The binder, an antibody Fv, covered a largely helical face of an ABM domain-containing protein from the Terrabacteria group, along with the neighbouring loop and strand. All structures and binding outcomes here were computed, and none came from an assay.

Target sequence: MQNGLTVELVTFKLNEGADEAAFLQAADAVMADTRQLPGYVRRELLKGDDGQWIDVVHWRSRADALAAAELFNTLPSAQAFGSFLDFTSLTMLHPVQALVWDN

Starting Fv: VH: EVQLVESGGGLVQPGGSLRLSCAASGFTLFASQMNWVRQAPGKGLEWVGFIQDLLFKYTTEYSTSVKGRFTISRDNSKNTLYLQMNSLRAEDTAVYYCARGLLSWELEFWGQGTLVTVSS VL: DIQMTQSPSSLSASVGDRVTITCRASSSIYQAHWYQQKPGKAPKLLIYDTSDLQSGVPSRFSGSGSGTDYTLTISSLQPEDFATYYCQQAVNFKTTFGQGTKLEIK

A model of the two together, with the target as the first chain:
């Protein structure tokens, strides 16, 4: 049971005309690098309605998420992933898990 | 230790130009969202604009009060942020702060500010 | 753009008082941040993500809120707390500050 994790929650739309298959390939490539970062626990990329995407990353702490964000800027895979995003649509939150229920 | 030091403020006439600098130490500028915030004498805080980190391709955004007149840039080799101010007006008179934005764009680290006075 | 309206604009209070300052957003936001500023000094972050206390900030400061309504509370006012307070939002990457609340000694 992993209580108290910091959840990085990013919502966005892709740039006009973006190739979704190419975006998913870029996302898969950045995952291999992301899971090597200190404090990484889990990641999900969710496709919502109306072109909305949600990227969810679980970190051991907010400090780990901050350090990861800085390291991300040095990763070509992260830059390629980011190139698909419409930054004007981007929101970002870092809530902490209050309660967790696993089956 | 994170430090931010603004410089380049001074007296300038309306219509003039001025470039402010913000020297950063204790962190790498290219990996951080950086903001300019100003405060007119006796007034509240006004966000001027930001420049994003490398991941977001250093995109910039400005408040409507300065858009088209001010430009934010950086020099990563000098770890220095700039604010180019053109077509200055009396209402641009303020102390200008640079500030580092964190994960939720909260401004944890601020410089001490540099005064710009726009007056005839 | 989202406007942040603080109230009150100024407040007189005594040491030991409980003080509440509010911010109302013109549309729903996810979180607010709070700053303290003393004359001649840069602002200092107090509360981030609505309710999280910045390192080194005394526990008498607290924050709460959701949607459009956010509050900063000082549970027992101390002499060093007389300052101007600002709220901030940054939804959709644009930052706006409230107009400020000046807290003065009575």
């Amino acid at each position: 049971m992993q209580n108290g994790l910091t959840v990085e929650l990013v919502t966005f739309k892709l740039n006009e005309g973006a190739d979704e298959a190419a975006f998913l390939q870029a996302a898969d490539a950045v995952m291999a690098d992301t899971r090597q970062l200190p404090g990484y626990v889990r990641r999900e990329l969710l496709k919502g309605d109306d072109g909305q995407w949600i990227d969810v990353v679980h970190w051991r702490s907010r400090a780990d998420a901050l350090a990861a964000a800085e390291l991300f800027n040095t990763l070509p895979s992260a830059q390629a992933f980011g190139s698909f995003l419409d930054f004007t649509s981007l929101t970002m939150l870092h809530p902490v898990q209050a309660l967790v229920w696993d089956n | 230790e994170v430090q931010l030091v603004e410089s380049g403020g001074g007296l300038v006439q309306p219509g003039g130009s001025l470039r402010l600098s913000c020297a950063a130490s204790g962190f790498t500028l290219f990996a951080s969202q950086m903001n300019w915030v100003r405060q007119a004498p006796g007034k509240g805080l006004e966000w001027v604009g930001f420049i994003q980190d490398l991941l977001f391709k250093y995109t910039t955004e400005y408040s409507t009060s300065v858009k088209g007149r001010f430009t934010i840039s950086r020099d990563n080799s000098k770890n220095t942020l700039y604010l180019q101010m053109n077509s200055l007006r009396a209402e641009d008179t303020a102390v200008y702060y640079c500030a580092r934005g964190l994960l939720s764009w909260e401004l944890e680290f601020w410089g001490q500010g540099t005064l710009v006075t726009v007056s005839s | 753009d989202i406007q942040m309206t603080q109230s009150p604009s100024s407040l007189s209070a005594s040491v030991g008082d409980r003080v509440t300052i509010t911010c109302r957003a013109s549309s729903s936001i996810y979180q607010a941040h709070w700053y303290q500023q003393k004359p001649g000094k840069a602002p200092k972050l107090l509360i981030y993500d609505t309710s999280d206390l910045q390192s080194g900030v005394p526990s008498r400061f607290s924050g709460s809120g959701s949607g459009t309504d956010y509050t900063l509370t000082i549970s027992s006012l101390q002499p060093e707390d007389f300052a101007t307070y600002y709220c901030q939002q940054a939804v959709n990457f644009k930052t706006t500050f409230g107009q400020g609340t000046k807290l003065e000694i009575k």

Numbering is sequential along each chain, with no antibody scheme applied. Each design was compared with the parent sequence, meaning the best one up to that point.

## Design 1: heavy-chain F56 and L103

The heavy-chain F56→W + L103→A variant probably bound the target worse, according to the prediction, and was dropped. In the parent sequence, F56 in CDR-H2 lay against target F87 and L90, while L103 in CDR-H3 nestled among target R62, A65, L66 and H94. The variant could not be placed reliably. Tryptophan may have crowded one site or alanine underfilled the other, but the pairing left the cause open.

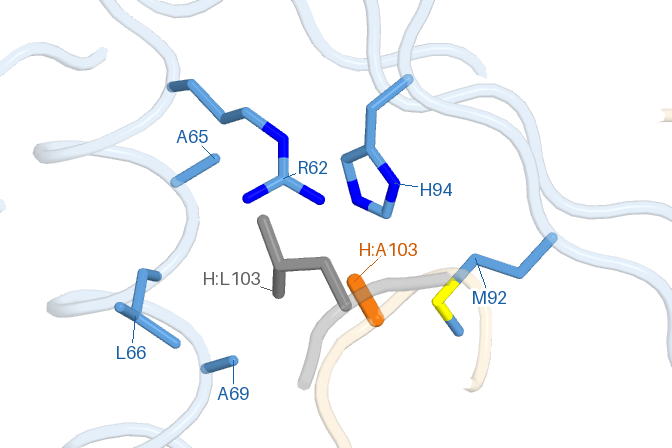
Heavy-chain L103→A laid onto the earlier pose near target R62, A65, L66 and H94, with the old side chain gray, the new one orange and target residues blue. In every panel, a dashed line is a polar contact in that particular model; only those that persist from model to model count as bonds in the text.

## Design 2: heavy-chain F30 and A31

For predicted binding, heavy-chain F30→T + A31→Q was harmful, so the parent sequence stayed. In CDR-H1, F30 had rested on target N73 and T74, and A31 on target E70 and N73. No dependable pose emerged for the variant. Losing the ring or lengthening a small side chain could each have spoiled the fit against this helix.

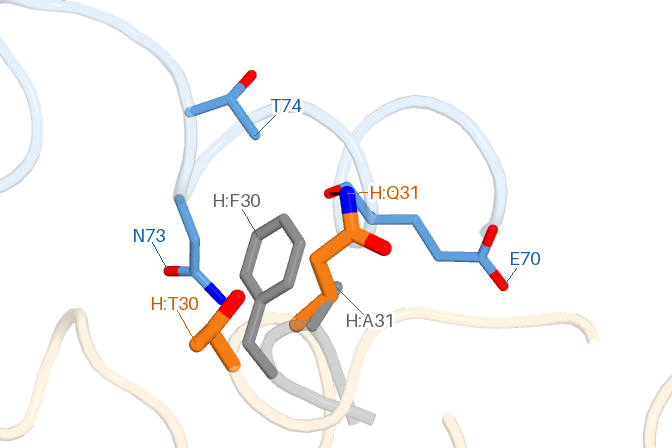
Heavy-chain F30→T + A31→Q beside target E70, N73 and T74.

## Design 3: heavy-chain R100

With the parent sequence as the baseline, heavy-chain R100→L lowered predicted affinity and was set aside. This CDR-H3 arginine had formed a salt bridge with target E70, which leucine cannot do. The variant's pose was uncertain, but leaving that carboxylate without a polar partner was a plausible cost.

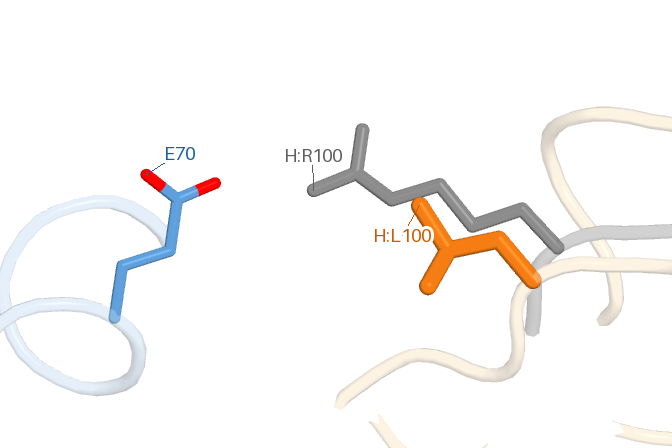
Heavy-chain R100→L near target E70.

## Design 4: light-chain Y48

Swapping in light-chain Y48→W gave a weaker binder in the model, and the edit was dropped. Although a framework residue, Y48 had leaned on target R62. The variant had no trustworthy pose, so I can only infer that the larger indole fitted poorly beside that arginine.

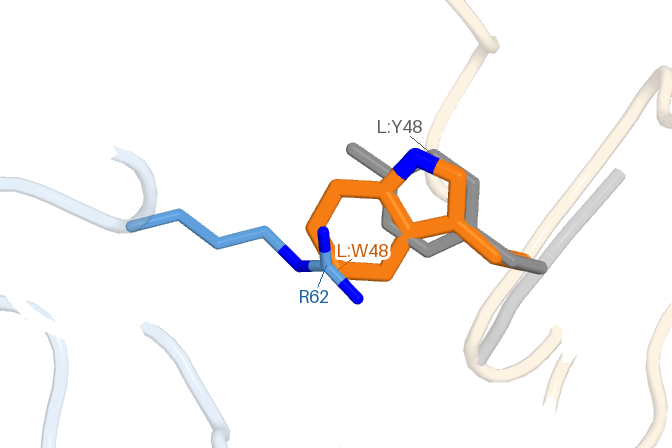
Light-chain Y48→W next to target R62.

## Design 5: light-chain F93

The light-chain F93→H variant was predicted to bind better and became the parent sequence. Both rings sat against target T88 from CDR-L3, and the more polar histidine may have suited that hydroxyl-bearing neighbour. Elsewhere, heavy-chain L55 picked up target Q79 and light-chain Q31 reached target L93, while heavy-chain L54 lost its packing against target N73 and Q79.

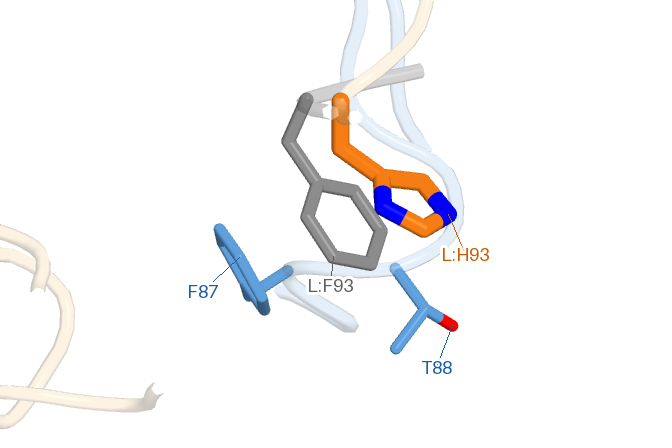
Light-chain F93→H by target F87 and T88.

## Design 6: light-chain N92

For modelled binding, light-chain N92→F was beneficial, and it was carried forward. The CDR-L3 asparagine had made no consistent contact, whereas phenylalanine met target F87. Heavy-chain W105 also gained target M92, though heavy-chain F50 and Q52 let go of F87. Extra nonpolar surface beside a hydrophobic patch probably helped.

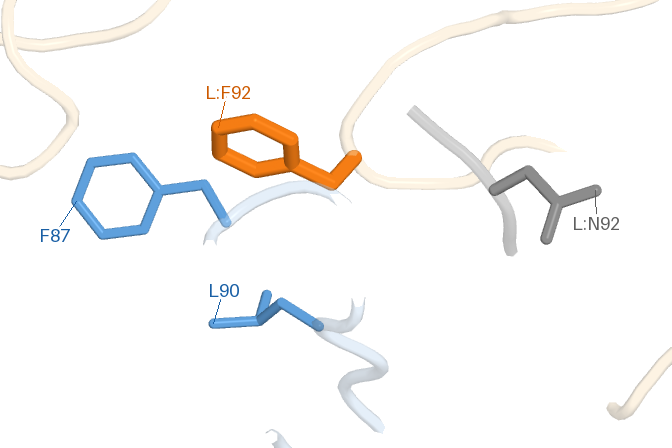
Light-chain N92→F near target F87 and L90, with the old binder laid onto the new pose.

## Design 7: heavy-chain F56

Against the parent sequence, heavy-chain F56→M left predicted affinity about at baseline and was not adopted. Methionine covered target F87 and L90 just as phenylalanine had, and neighbouring heavy-chain L55 gained contact with target F72 and N73. Apparently a flexible hydrophobic side chain could stand in for the ring.

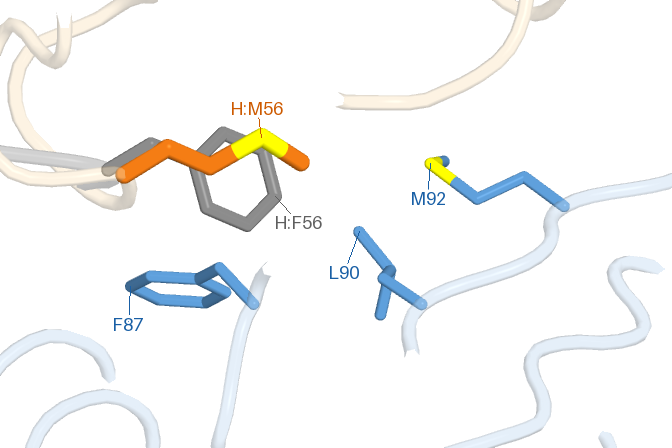
Heavy-chain F56→M among target F87, L90 and M92.

## Design 8: heavy-chain L103

Putting in heavy-chain L103→P made for a much weaker binder by prediction, so leucine stayed. Its fit among target R62, A65, L66 and H94 gave way to a complex that could not be modelled with confidence. Proline has less reach and restricts the backbone, so it may have both vacated the site and bent CDR-H3.

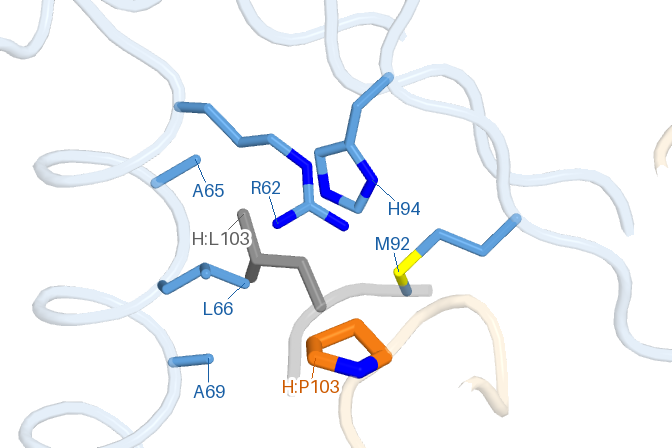
Heavy-chain L103→P facing target R62, A65, L66 and H94.

## Design 9: heavy-chain L103

The heavy-chain L103→Y variant probably bound far worse, going by the model, and was discarded. Again no reliable pose replaced leucine's contacts. Tyrosine is bulky, flat and tipped with a hydroxyl. Together with proline and the paired alanine edit, this suggested a site that favored a medium-sized aliphatic side chain.

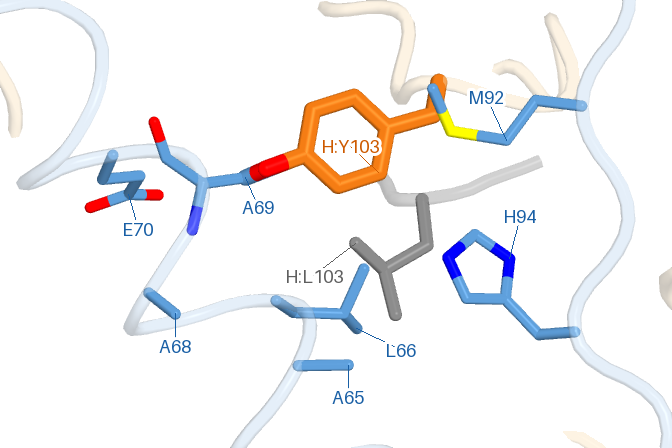
Heavy-chain L103→Y near target A65, L66, A69 and H94.

## Design 10: heavy-chain K57 and S104

For predicted binding, heavy-chain K57→R + S104→N was highly beneficial, and both edits entered the parent sequence. In CDR-H2, K57 had only grazed target S83, while arginine lay against S83 and F87. In CDR-H3, S104 had just brushed target R62 and H94, while asparagine hydrogen-bonded to H94.

Light-chain H93 also gained a hydrogen bond to the backbone of target L90, although light-chain Q31 lost target L93 and light-chain F92 lost target F87. Arginine's flat guanidinium suits an aromatic neighbour, and asparagine's amide reaches farther than serine's hydroxyl. Either or both could have driven the gain.

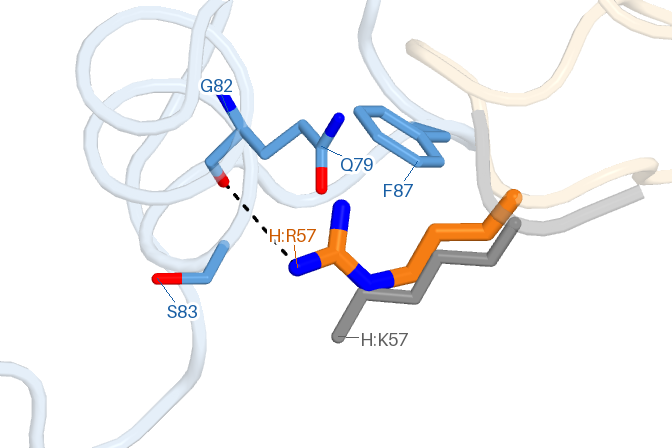
Heavy-chain K57→R beside target Q79, G82, S83 and F87.

## Design 11: heavy-chain N104 and light-chain Y48

Relative to the parent sequence, heavy-chain N104→H + light-chain Y48→M sharply lowered computed affinity, and neither was kept. The edits replaced the amide bonded to target H94 and the ring resting on target R62. With the resulting pose uncertain and both changed at once, neither could be singled out.

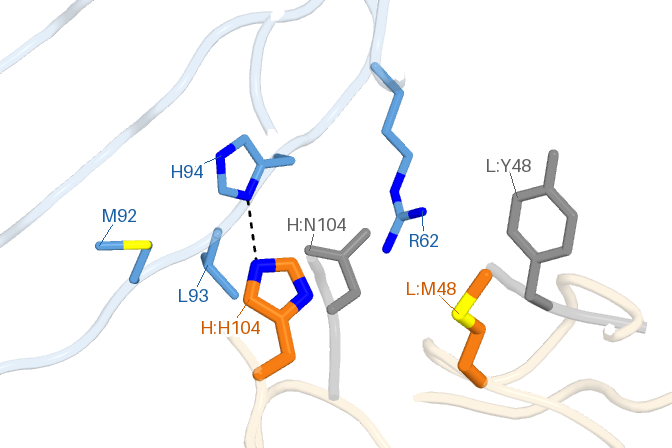
Heavy-chain N104→H + light-chain Y48→M around target R62, M92, L93 and H94.

## Design 12: light-chain D49

With light-chain D49→Y swapped in, the Fv ended up a weaker predicted binder, so aspartate stayed. This CDR-L2 residue traded a salt bridge with target R62 for contact with target P95. Heavy-chain N104 shifted its hydrogen bond to the backbone of target H94, heavy-chain L102 lost target L66, and heavy-chain L55 gained target Q79. The new packing apparently did not repay the lost charge pair.

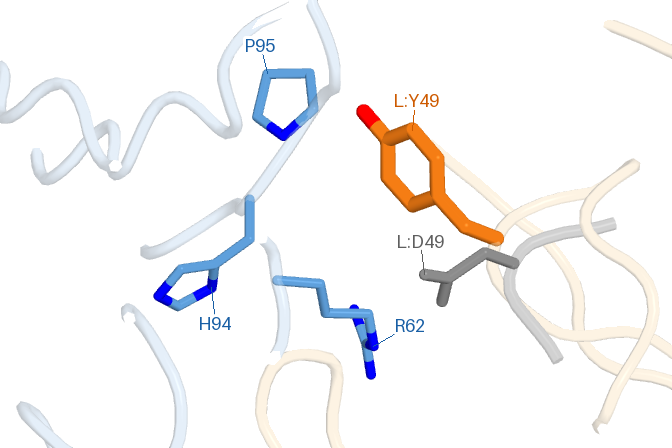
Light-chain D49→Y near target R62, H94 and P95.

## Design 13: heavy-chain L54

The heavy-chain L54→K variant was expected to bind better and became the parent sequence. The backbone hydrogen bond from this CDR-H2 position to target N73 survived, while leucine's contact with target Q79 disappeared. The contacts did not explain the gain, though lysine may have suited an exposed, polar spot.

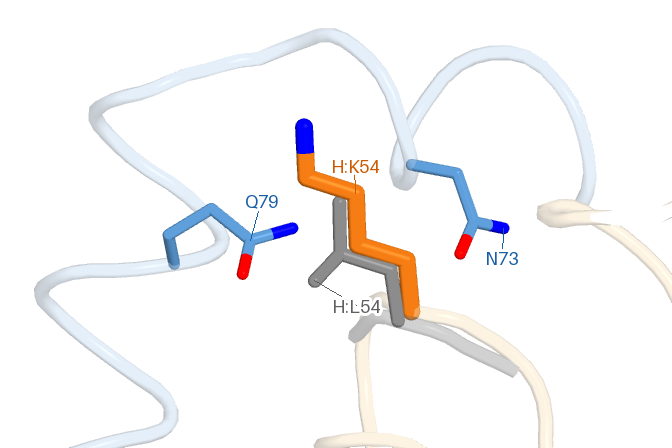
Heavy-chain L54→K by target N73 and Q79.

## Design 14: heavy-chain D53

For modelled binding, heavy-chain D53→N was essentially inconsequential and was not retained. Asparagine still touched target N73 from CDR-H2 but lacked aspartate's hydrogen bond to it, while heavy-chain K54 gained packing against N73. Neither the charge nor that bond seemed indispensable.

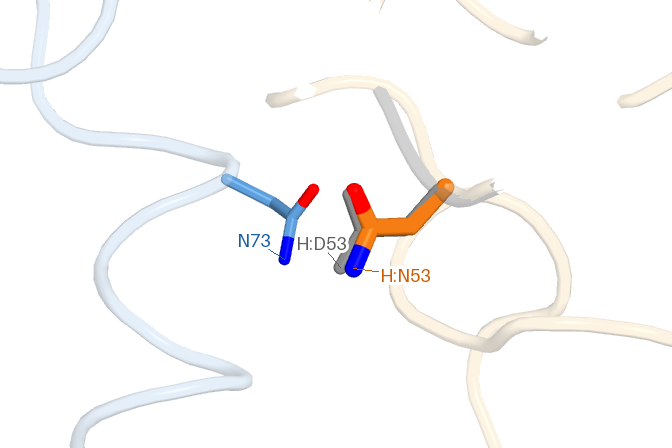
Heavy-chain D53→N next to target N73.

## Design 15: heavy-chain S32

Compared with the parent sequence, heavy-chain S32→Y held predicted affinity roughly level, so serine stayed. This CDR-H1 position had lacked a stable contact. Tyrosine lay against target E70 and hydrogen-bonded to it, but heavy-chain R100 lost its salt bridge to the same glutamate. One partner seemed simply to have displaced another.

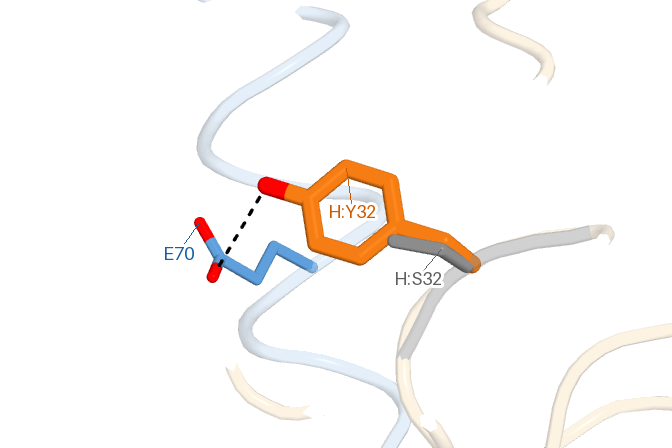
Heavy-chain S32→Y beside target E70.

## Design 16: heavy-chain G101

Swapping in heavy-chain G101→V produced a far weaker binder in the prediction, and it was dropped. Neither residue touched the target consistently, yet other contacts moved. Heavy-chain W105 lost target M92, light-chain F92 shifted from target L90 to T91, heavy-chain F56 gained target L90, and heavy-chain N104 gained a hydrogen bond to the backbone of target H94. The effect was presumably indirect, with branched valine disturbing a CDR-H3 shape that glycine allowed.

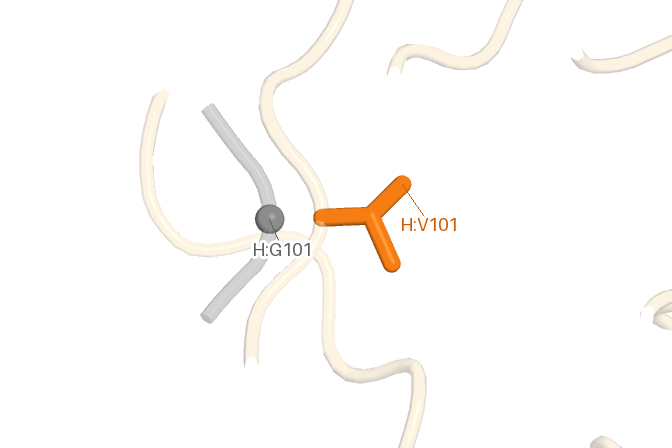
Heavy-chain G101→V, with no target residue close enough to be drawn.

## What the predictions favored

The best design overall was design 13, carrying heavy-chain L54→K + K57→R + S104→N and light-chain N92→F + F93→H. It was predicted to bind far better than the starting Fv, with a confidently modelled interface.

Final Fv: VH: EVQLVESGGGLVQPGGSLRLSCAASGFTLFASQMNWVRQAPGKGLEWVGFIQDKLFRYTTEYSTSVKGRFTISRDNSKNTLYLQMNSLRAEDTAVYYCARGLLNWELEFWGQGTLVTVSS VL: DIQMTQSPSSLSASVGDRVTITCRASSSIYQAHWYQQKPGKAPKLLIYDTSDLQSGVPSRFSGSGSGTDYTLTISSLQPEDFATYYCQQAVFHKTTFGQGTKLEIK

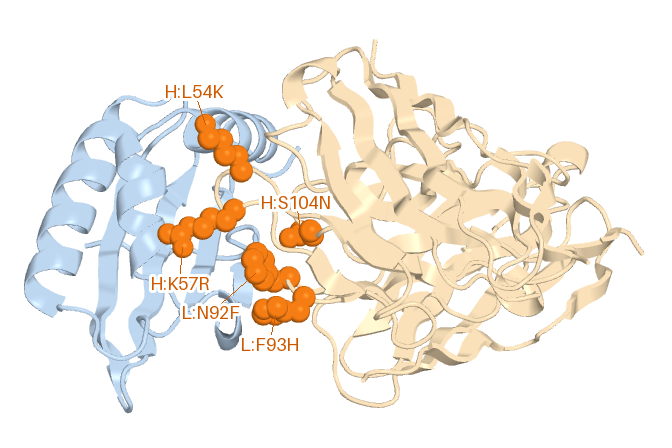
The whole final complex, with the target pale blue, the binder pale orange and side chains that differ from the start as orange spheres.

The predictions favored leucine at heavy-chain 103, seated among target R62, A65, L66 and H94, with glycine nearby at 101. The target's charged residues were best left with their partners: R62 with heavy-chain E106, light-chain D49 and the ring of light-chain Y48, and E70 with heavy-chain R100, although a tyrosine hydrogen bond could substitute there.

The target's hydrophobic patch suited large nonpolar side chains: heavy-chain F56 (or methionine) at F87, heavy-chain W105 at M92, and light-chain F92 at L90. Around it, the model favored polar residues, namely light-chain H93 by target T88 and, tested only together, heavy-chain R57 on target F87 and N104 bonded to target H94. Target N73 was held by heavy-chain F30, A31 and D53 and the backbone of heavy-chain 54 and 55, with lysine preferred over leucine at 54.

The changes to avoid, by these predictions, were proline or tyrosine at heavy-chain 103, valine at heavy-chain 101, tryptophan at light-chain 48, and trading the salt bridges of heavy-chain R100 or light-chain D49 for hydrophobic bulk.